# Substitutions in a nanobody modelled against an N-acetyltransferase domain protein

The starting design was a 125-residue nanobody (VHH) that could not be placed with confidence on its target, an N-acetyltransferase domain-containing protein from the Bacteroidota/Chlorobiota group. All structures and binding outcomes here were computer predictions, not measurements.

Target sequence: MENNYKVTNNETNQRFEIAIENEIAYLEYRWYKGDLALMHTLVPTEFKRRGIASSLVKFALEYAKEKQLKIIVYCPFVGKYLKNHTEYSFLIDREYTG

Starting design: QVQLQESGGGTVQPGGSLKLSCSAAPELTSRNYPLGWFRQAPGQEREFVAGILWIVGSTYYADSVKGRFTISRDNAMNAVYLQMNSVKAEDTAVYYCAAAHFGDTATLRFDDIYWGQGTQVTVSS

Predicted complex (target, then binder):
Amino acid sequence: MENNYKVTNNETNQRFEIAIENEIAYLEYRWYKGDLALMHTLVPTEFKRRGIASSLVKFALEYAKEKQLKIIVYCPFVGKYLKNHTEYSFLIDREYTG
Amino acid sequence: QVQLQESGGGTVQPGGSLKLSCSAAPELTSRNYPLGWFRQAPGQEREFVAGILWIVGSTYYADSVKGRFTISRDNAMNAVYLQMNSVKAEDTAVYYCAAAHFGDTATLRFDDIYWGQGTQVTVSS
């Protein structure tokens, strides 16, 4: 397994984060109607295409699974990730599809 | 149907303690809603006091109460508690239990709020 990135949950800023050198990549979330709403993924340009965004999304989905939360998908990258990782589709709140 | 019901208000001496309780309807405790307390003193707007994310358990406090008040929850009782210690005259207010559909914990801004009926806390010698 190739994922060496440590993801942290910055609850103060409501972001799952990976620190890389002097930069931060993140997946921003909000709490909406009791769900984990996945809003926006940012990976600094120089660190794109290294699996960082996928690591952030996987962490968020595993976090939701462990905490027995549902998700709302606003972030397009999360939507794309889920198309290729349907094992997480059960997390999607059918009432709020983004 | 009552979604949030407060109890435990009353009169307390400065420096004393009081514990407020809020019974929440099951639909408010089946998801990770922010639940918590606001207060309103006469002639003032309601202000945030403390909140807890029901499922994950994270807690948040207004600066004016940090270190003096503690919010907690009891999953079995569907209850949220506010332990008020070292109370001051400025803590006199009607305290409202609240549940929000939207919460920004970085700015302590909450929206689409369900309110309880309120319980009076009076800090008086």
């Amino acid at each position: 397994m190739e994922n060496n990135y440590k993801v942290t949950n910055n609850e103060t800023n409501q972001r799952f984060e990976i620190a890389i050198e002097n930069e931060i990549a993140y997946l921003e979330y909000r709490w909406y109607k009791g769900d984990l709403a996945l809003m926006h993924t940012l990976v600094p340009t120089e660190f794109k295409r290294r699996g960082i965004a996928s690591s952030l999304v996987k962490f968020a989905l595993e976090y939701a699974k462990e905490k027995q939360l549902k998700i709302i998908v606003y972030c397009p990258f999360v939507g794309k990730y889920l198309k290729n990782h349907t094992e997480y589709s059960f997390l999607i709140d059918r009432e709020y599809t983004g | 149907q009552v979604q949030l019901q407060e109890s435990g208000g009353g009169t307390v001496q400065p420096g004393g303690s009081l514990k407020l309780s809020c019974s929440a309807a099951p639909e408010l405790t089946s998801r990770n809603y922010p639940l918590g307390w606001f207060r309103q003193a006469p002639g003032q707007e309601r202000e945030f006091v403390a909140g807890i994310l029901w499922i994950v358990g994270s807690t948040y406090y207004a600066d004016s109460v940090k270190g003096r008040f503690t919010i907690s929850r009891d999953n079995a009782m569907n209850a949220v508690y506010l332990q008020m210690n070292s109370v001051k005259a400025e803590d006199t207010a009607v305290y409202y239990c609240a549940a929000a559909h939207f919460g920004d914990t970085a700015t302590l801004r909450f929206d689409d709020i369900y309110w309880g009926q309120g319980t009076q806390v009076t800090v008086s010698s």

Each trial altered the best design so far, called the template, and was compared with it. Residues are numbered sequentially along each chain, not by an antibody scheme.

## Trial 1

With lysine in place of the binder's Arg31, in CDR1, predicted binding improved. The nanobody now took a defined position, with Lys31 against target Gly34 and salt-bridged to target Asp35 and Asp93. A positive charge suits these acidic residues, but arginine carries one too, so charge alone did not explain the gain. This variant became the template.

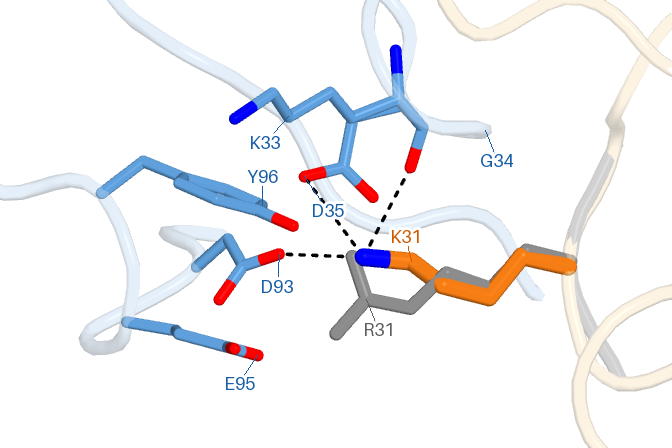
Lysine in place of Arg31 near target Gly34, Asp35 and Asp93, with the old side chain gray, the new one orange and target residues blue. These views use one predicted model apiece and draw its polar contacts as dashes; the text follows the consensus of the predictions, so the two can differ.

## Trial 2

For asparagine in place of the binder's Tyr33 (CDR1), glycine in place of Ser58 (CDR2) and glutamine in place of Thr105 (CDR3), predicted affinity was severely compromised. No reliable complex emerged. Tyr33 had rested on target Lys33 and Gly34, Ser58 had hydrogen-bonded to target Glu11, and Thr105 had grazed target Glu11, Thr12 and Gln14. Losing the ring or the Ser58 hydroxyl may have mattered, but the effects could not be separated.

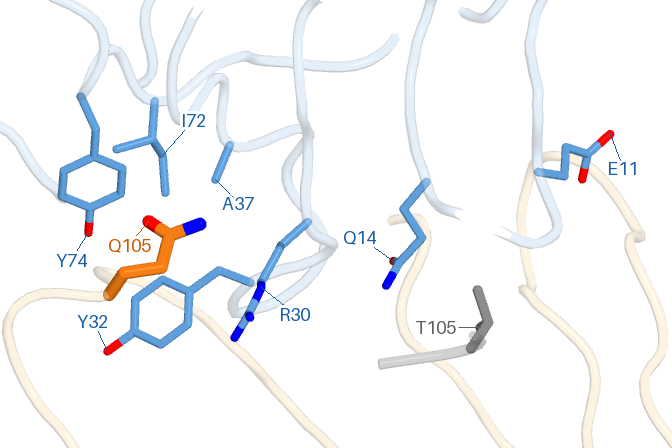
Glutamine in place of Thr105, laid onto the template's pose near target Glu11, Gln14 and Arg30.

## Trial 3

Aspartate in place of the binder's Phe102, in CDR3, gave a predicted gain of affinity. Phenylalanine had lain against target Arg30, whereas aspartate met target Tyr32 and Lys33 and hydrogen-bonded to the Lys33 backbone, a bond that a phenyl ring cannot make. Binder Arg109 also gained a hydrogen bond to the target Trp31 backbone. These gains apparently outweighed the loss of binder Val56's contact with target Lys67 and of binder His101's packing and backbone bond with target Lys33. Asp102 was carried forward.

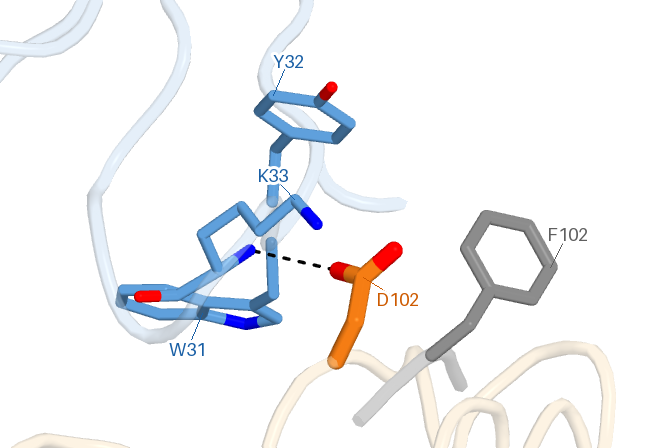
Aspartate in place of Phe102 beside target Trp31, Tyr32 and Lys33, with the old binder laid onto the new pose.

## Trial 4

When the binder took on glycine in place of Leu108, in CDR3, its predicted engagement was impaired. Neither residue made lasting contact with the target, yet binder Asp104 lost its hydrogen bond to target Gln14, and binder Arg109 its bond to the target Trp31 backbone. Glycine may have loosened the loop that presented them.

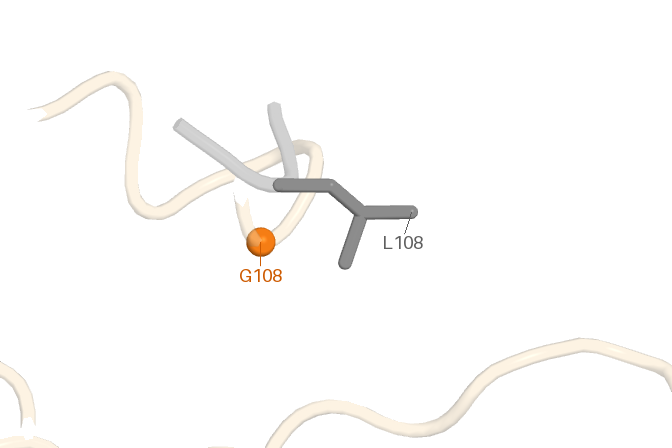
Glycine in place of Leu108, with no target residue close enough to draw.

## Trial 5

With glutamate in place of the binder's Asp104, in CDR3, binding would probably have been much weaker. Aspartate had hydrogen-bonded to target Gln14, and the variant had no dependable placement. Since the charge was unchanged, the extra methylene probably put the carboxylate in an unsuitable position.

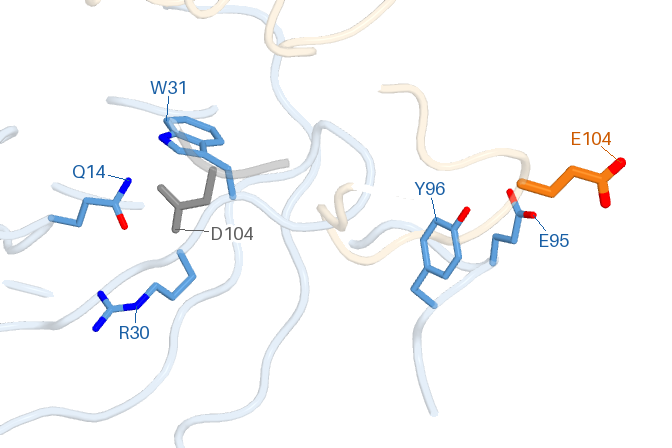
Glutamate in place of Asp104, laid onto the template's pose near target Gln14, Arg30 and Trp31.

## Trial 6

For tyrosine in place of the binder's Thr105, in CDR3, predicted affinity was essentially unaltered. Neither side chain touched the target consistently, which probably left room for the ring. The bond from binder Arg109 to the target Trp31 backbone disappeared without evident cost. The template kept threonine.

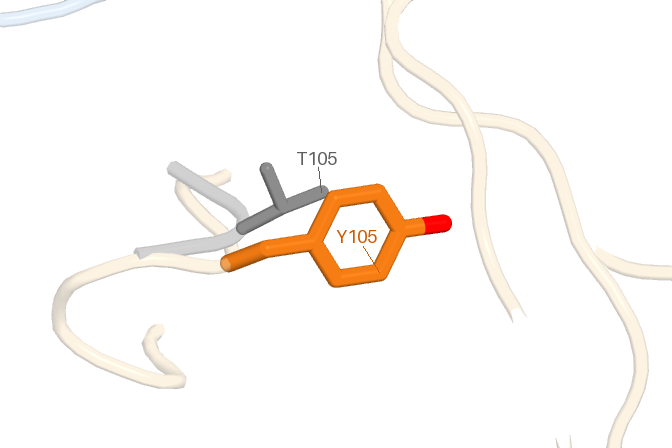
Tyrosine in place of Thr105, with no target residue within drawing range.

## Trial 7

Threonine in place of the binder's Val56 and alanine in place of Ser58 (both CDR2), with glutamine in place of Asp112 (CDR3), gave a large predicted loss of affinity. The binder's position became uncertain. The substitutions added polarity where Val56 had met target Trp31, removed the hydroxyl bonded to target Glu11, and neutralized a salt-bridge partner of target Lys33. Any of these could have contributed.

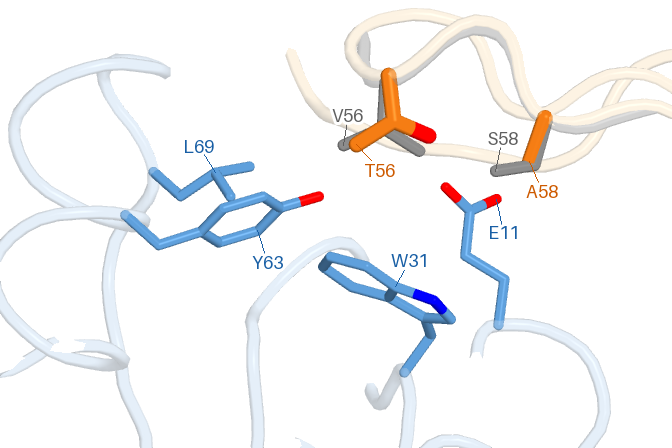
Threonine in place of Val56 and alanine in place of Ser58, laid onto the template's pose near target Glu11, Trp31 and Tyr63.

## Trial 8

When the binder took on phenylalanine in place of Tyr33 (CDR1), lysine in place of Ile55 (CDR2) and tyrosine in place of Thr105 (CDR3), its predicted engagement was enhanced. Phe33 kept the ring contact with target Lys33 and Gly34, Lys55 still lay against target Leu69, and Tyr105 made no persistent contact. Binder Val56 gained contacts with target Tyr63, Lys67 and Leu69, while binder Arg109 lost its bond to the target Trp31 backbone.

Closer seating of CDR2 may have explained the gain. Tyr105 had made little difference alone, but no single substitution could be credited, and all three entered the template.

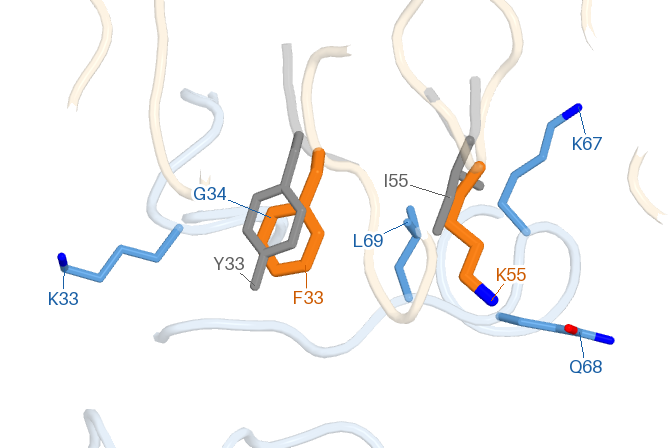
Phenylalanine in place of Tyr33 and lysine in place of Ile55, near target Lys33, Gly34, Lys67 and Leu69.

## Trial 9

With serine in place of the binder's Lys55, in CDR2, binding would probably have been weaker. Serine only brushed target Lys67 and Leu69. Lysine, like isoleucine before it, had enough hydrocarbon to lie against Leu69, which suggested that nonpolar reach mattered here.

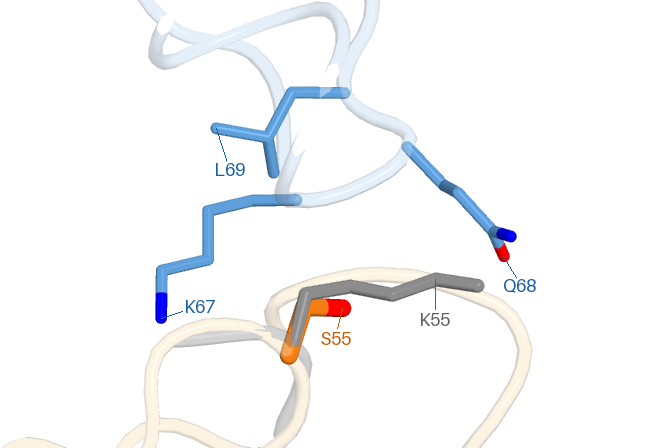
Serine in place of Lys55 beside target Lys67, Gln68 and Leu69.

## Trial 10

For lysine in place of the binder's Val56, in CDR2, predicted affinity was badly compromised. Valine had nestled among target Trp31, Tyr63, Lys67 and Leu69, and the variant found no convincing position. A long, charged side chain probably fitted poorly in this largely hydrophobic patch, next to the positive charge of Lys67.

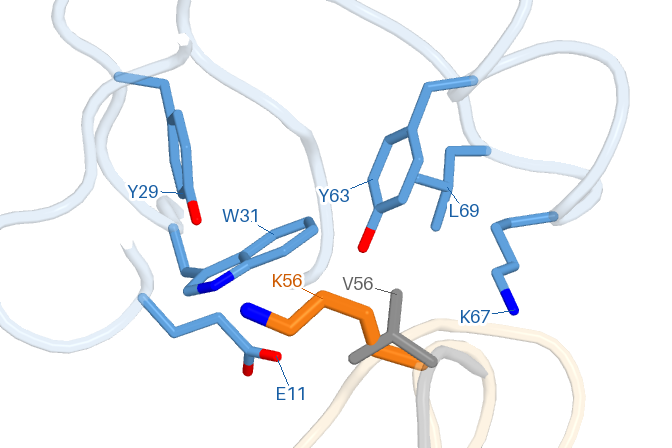
Lysine in place of Val56, laid onto the template's pose among target Trp31, Tyr63, Lys67 and Leu69.

## Trial 11

Glycine in place of the binder's Val56 (CDR2), with phenylalanine in place of both His101 and Asp102 (CDR3), gave a steep predicted loss of affinity. The complex could not be modelled reliably. Glycine removed the side chain from the target's hydrophobic patch, and Phe102 could not reproduce aspartate's bond to the target Lys33 backbone, consistent with trial 3. His101 had only skimmed target Lys33 and Gly34. The share of each substitution was unresolved.

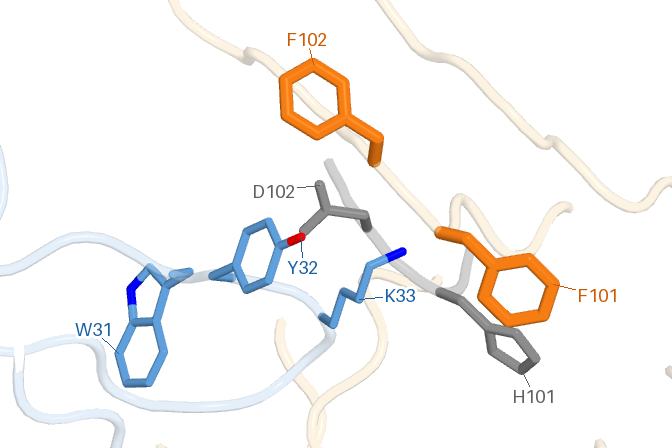
Phenylalanine in place of His101 and Asp102, laid onto the template's pose near target Trp31, Tyr32 and Lys33.

## Trial 12

When the binder took on aspartate in place of Tyr60, in CDR2, its predicted engagement was impaired. Tyrosine's faint contact with target Glu11 vanished. Binder Leu53 lost contact with target Trp31, and binder Val56 with target Leu69, although binder Lys31 settled closer against target Asp35. Repulsion from Glu11 or loss of the ring's support may have shifted CDR2.

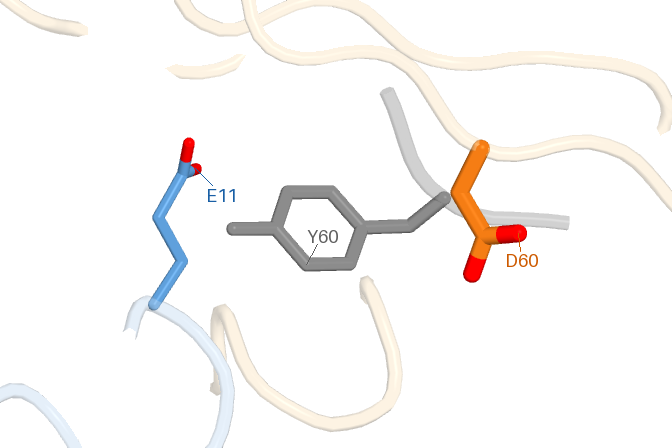
Aspartate in place of Tyr60 near target Glu11.

## Trial 13

With valine in place of the binder's Phe33, in CDR1, binding would probably have been weaker. The ring had covered target Lys33 and Gly34, whereas valine scarcely reached Gly34, and binder Val56 lost contact with target Leu69. A short, branched side chain seemed unable to span this loop surface.

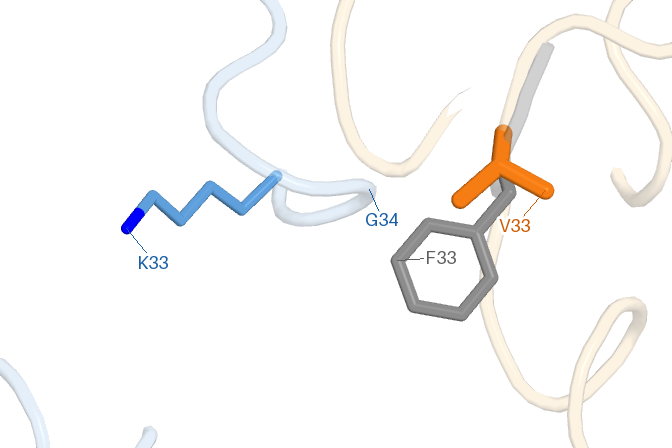
Valine in place of Phe33 beside target Lys33 and Gly34.

## Trial 14

For arginine in place of the binder's His101, in CDR3, predicted affinity improved. Both residues made only glancing contact with target Lys33 and Gly34, but binder Asp104 and Arg109 each gained a hydrogen bond to the target Trp31 backbone. The benefit therefore appeared indirect, perhaps through a better-positioned CDR3. Arg101 joined the template.

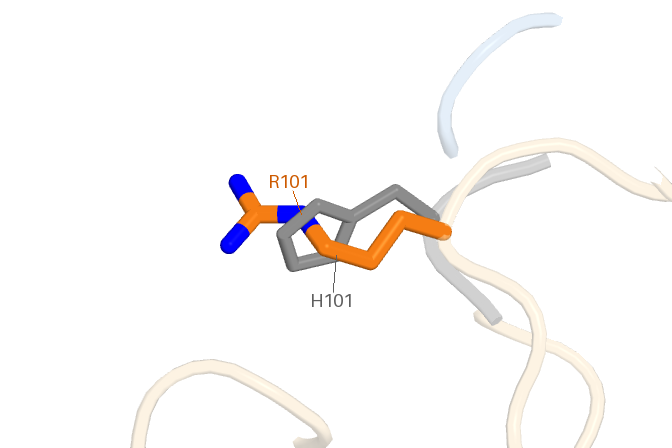
Arginine in place of His101, with no target residue near enough to show.

## Trial 15

Proline in place of the binder's Arg109, in CDR3, gave a large predicted loss of affinity. Arginine's bond to the target Trp31 backbone was lost, as was that of binder Asp104. Binder Ala106 also parted from target Gln14, and binder Val56 from target Leu69. Because trials 6 and 8 had tolerated losing the Arg109 bond, distortion of the loop by proline was a likelier cause than that bond alone.

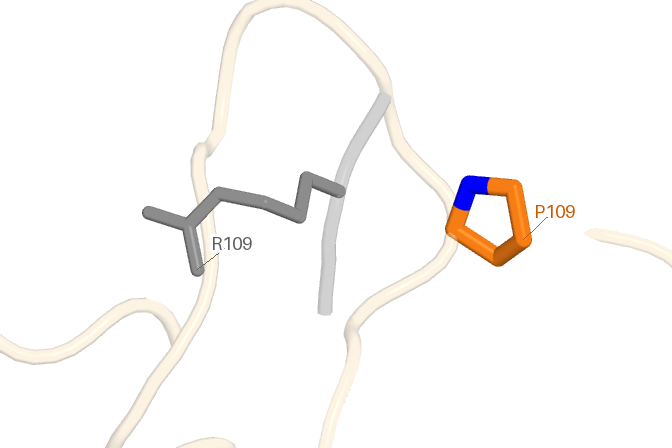
Proline in place of Arg109, with the old binder laid onto the new pose and no target residue close enough to draw.

## Trial 16

When the binder took on leucine in place of Asn32, in CDR1, its predicted engagement was severely impaired. No trustworthy arrangement remained. Asparagine had fitted against target Trp31, Gly34 and Leu69, with a backbone-to-backbone hydrogen bond to Gly34. Leucine could in principle keep that bond, so its bulkier, nonpolar side chain probably disturbed the close fit or the loop's shape.

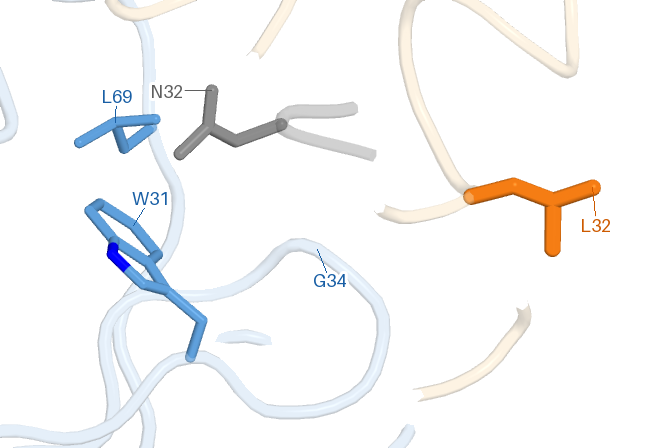
Leucine in place of Asn32, laid onto the template's pose near target Trp31, Gly34 and Leu69.

## Trial 17

With serine in place of the binder's Lys55 and phenylalanine in place of Val56 (both CDR2), plus threonine in place of Asp104 (CDR3), binding would probably have been far weaker. The variant could not be confidently positioned. Ser55 had already been unfavorable alone. Phenylalanine may have crowded the patch around target Trp31 and Leu69, and threonine removed the carboxylate that had bonded to target Gln14 and the Trp31 backbone. Neither of those two changes was tested separately.

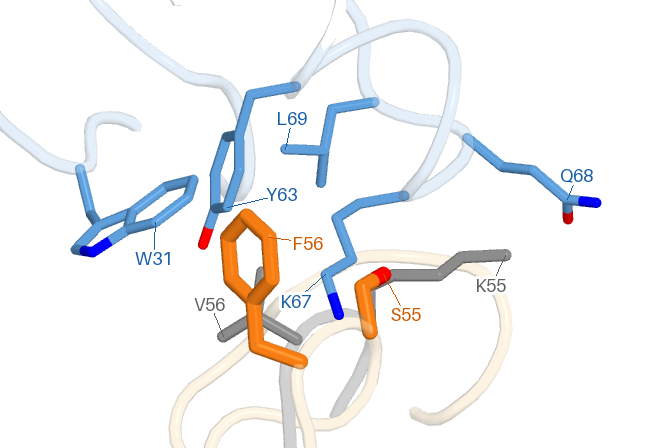
Serine in place of Lys55 and phenylalanine in place of Val56, laid onto the template's pose near target Trp31, Tyr63, Lys67 and Leu69.

## Trial 18

For isoleucine in place of the binder's Thr107, in CDR3, predicted affinity was heavily compromised. The binder no longer had a well-defined position. Threonine had only grazed target Gln14, so the contacts did not explain a loss this large.

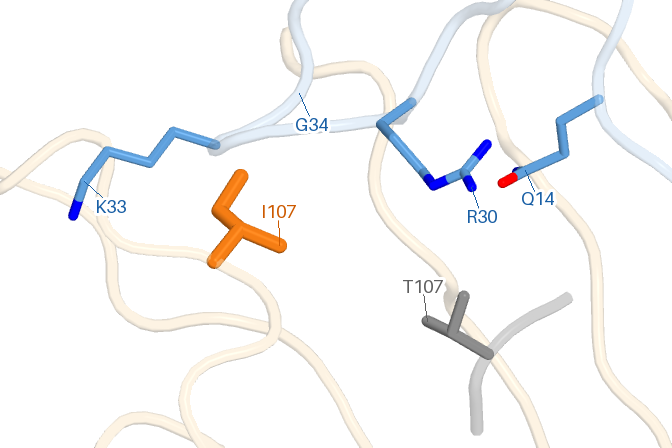
Isoleucine in place of Thr107, laid onto the template's pose near target Gln14, Arg30 and Lys33.

## Trial 19

Threonine in place of the binder's Phe33, in CDR1, gave a large predicted loss of affinity. The ring over target Lys33 and Gly34 was gone, and no reliable placement was found. Threonine fared worse than the similarly shaped valine, suggesting that polarity added to the cost of a small side chain.

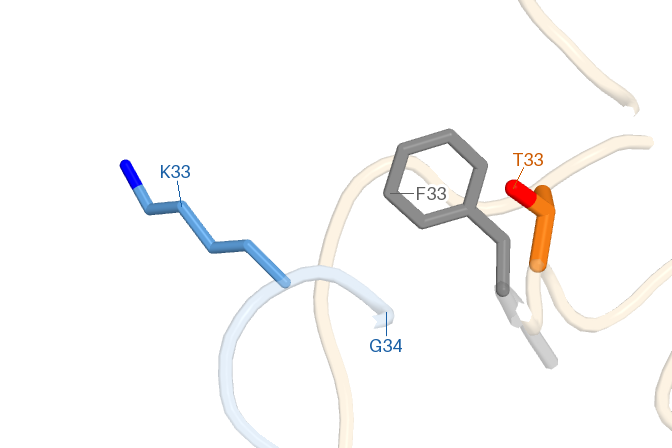
Threonine in place of Phe33 near target Lys33 and Gly34.

## The final design and what the target favored

The best design came from trial 14. It carried Lys31, Phe33, Lys55, Arg101, Asp102 and Tyr105, had a confidently modelled interface, and was predicted to bind far better than the start.

Final design: QVQLQESGGGTVQPGGSLKLSCSAAPELTSKNFPLGWFRQAPGQEREFVAGILWKVGSTYYADSVKGRFTISRDNAMNAVYLQMNSVKAEDTAVYYCAAARDGDYATLRFDDIYWGQGTQVTVSS

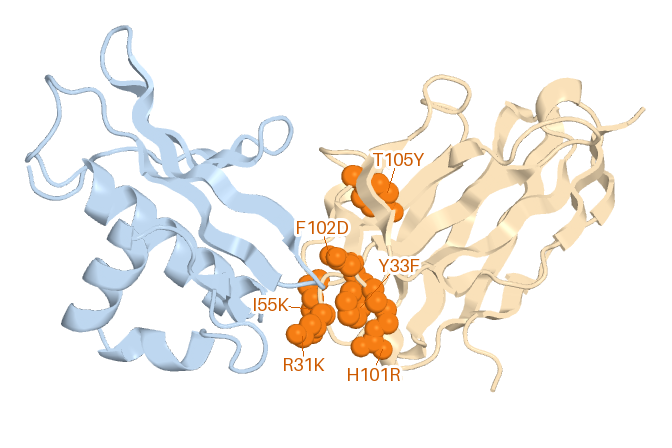
The whole final complex, with the target pale blue, the binder pale orange and side chains that differ from the start as orange spheres.

The predictions favored a binder that gripped the target's strand and loop from Trp31 to Asp35 with all three CDRs. In CDR1, they favored lysine at 31 facing target Asp35 and Asp93, asparagine at 32 beside target Gly34, and an aromatic ring at 33 over target Lys33 and Gly34.

In CDR2, the favored designs met the target's hydrophobic patch of Trp31, Tyr63 and Leu69 with Leu53, a compact valine at 56 and a side chain with nonpolar reach at 55. Binder Ser58 bonded to target Glu11, although its contribution was never isolated.

In CDR3, the predictions favored short aspartates at 102 and 104, bonding to the target's Lys33 and Trp31 backbone and to Gln14. Binder Ala106 and Arg109 added contacts, and arginine at 101 seemed to help indirectly.

The predictions disfavored small side chains at binder positions 33 and 55, lysine at 56, aspartate at 60, glutamate at 104, and larger hydrophobic residues at 32 and 107. They also disfavored glycine at 108 and proline at 109, changes likely to disturb the shape of CDR3.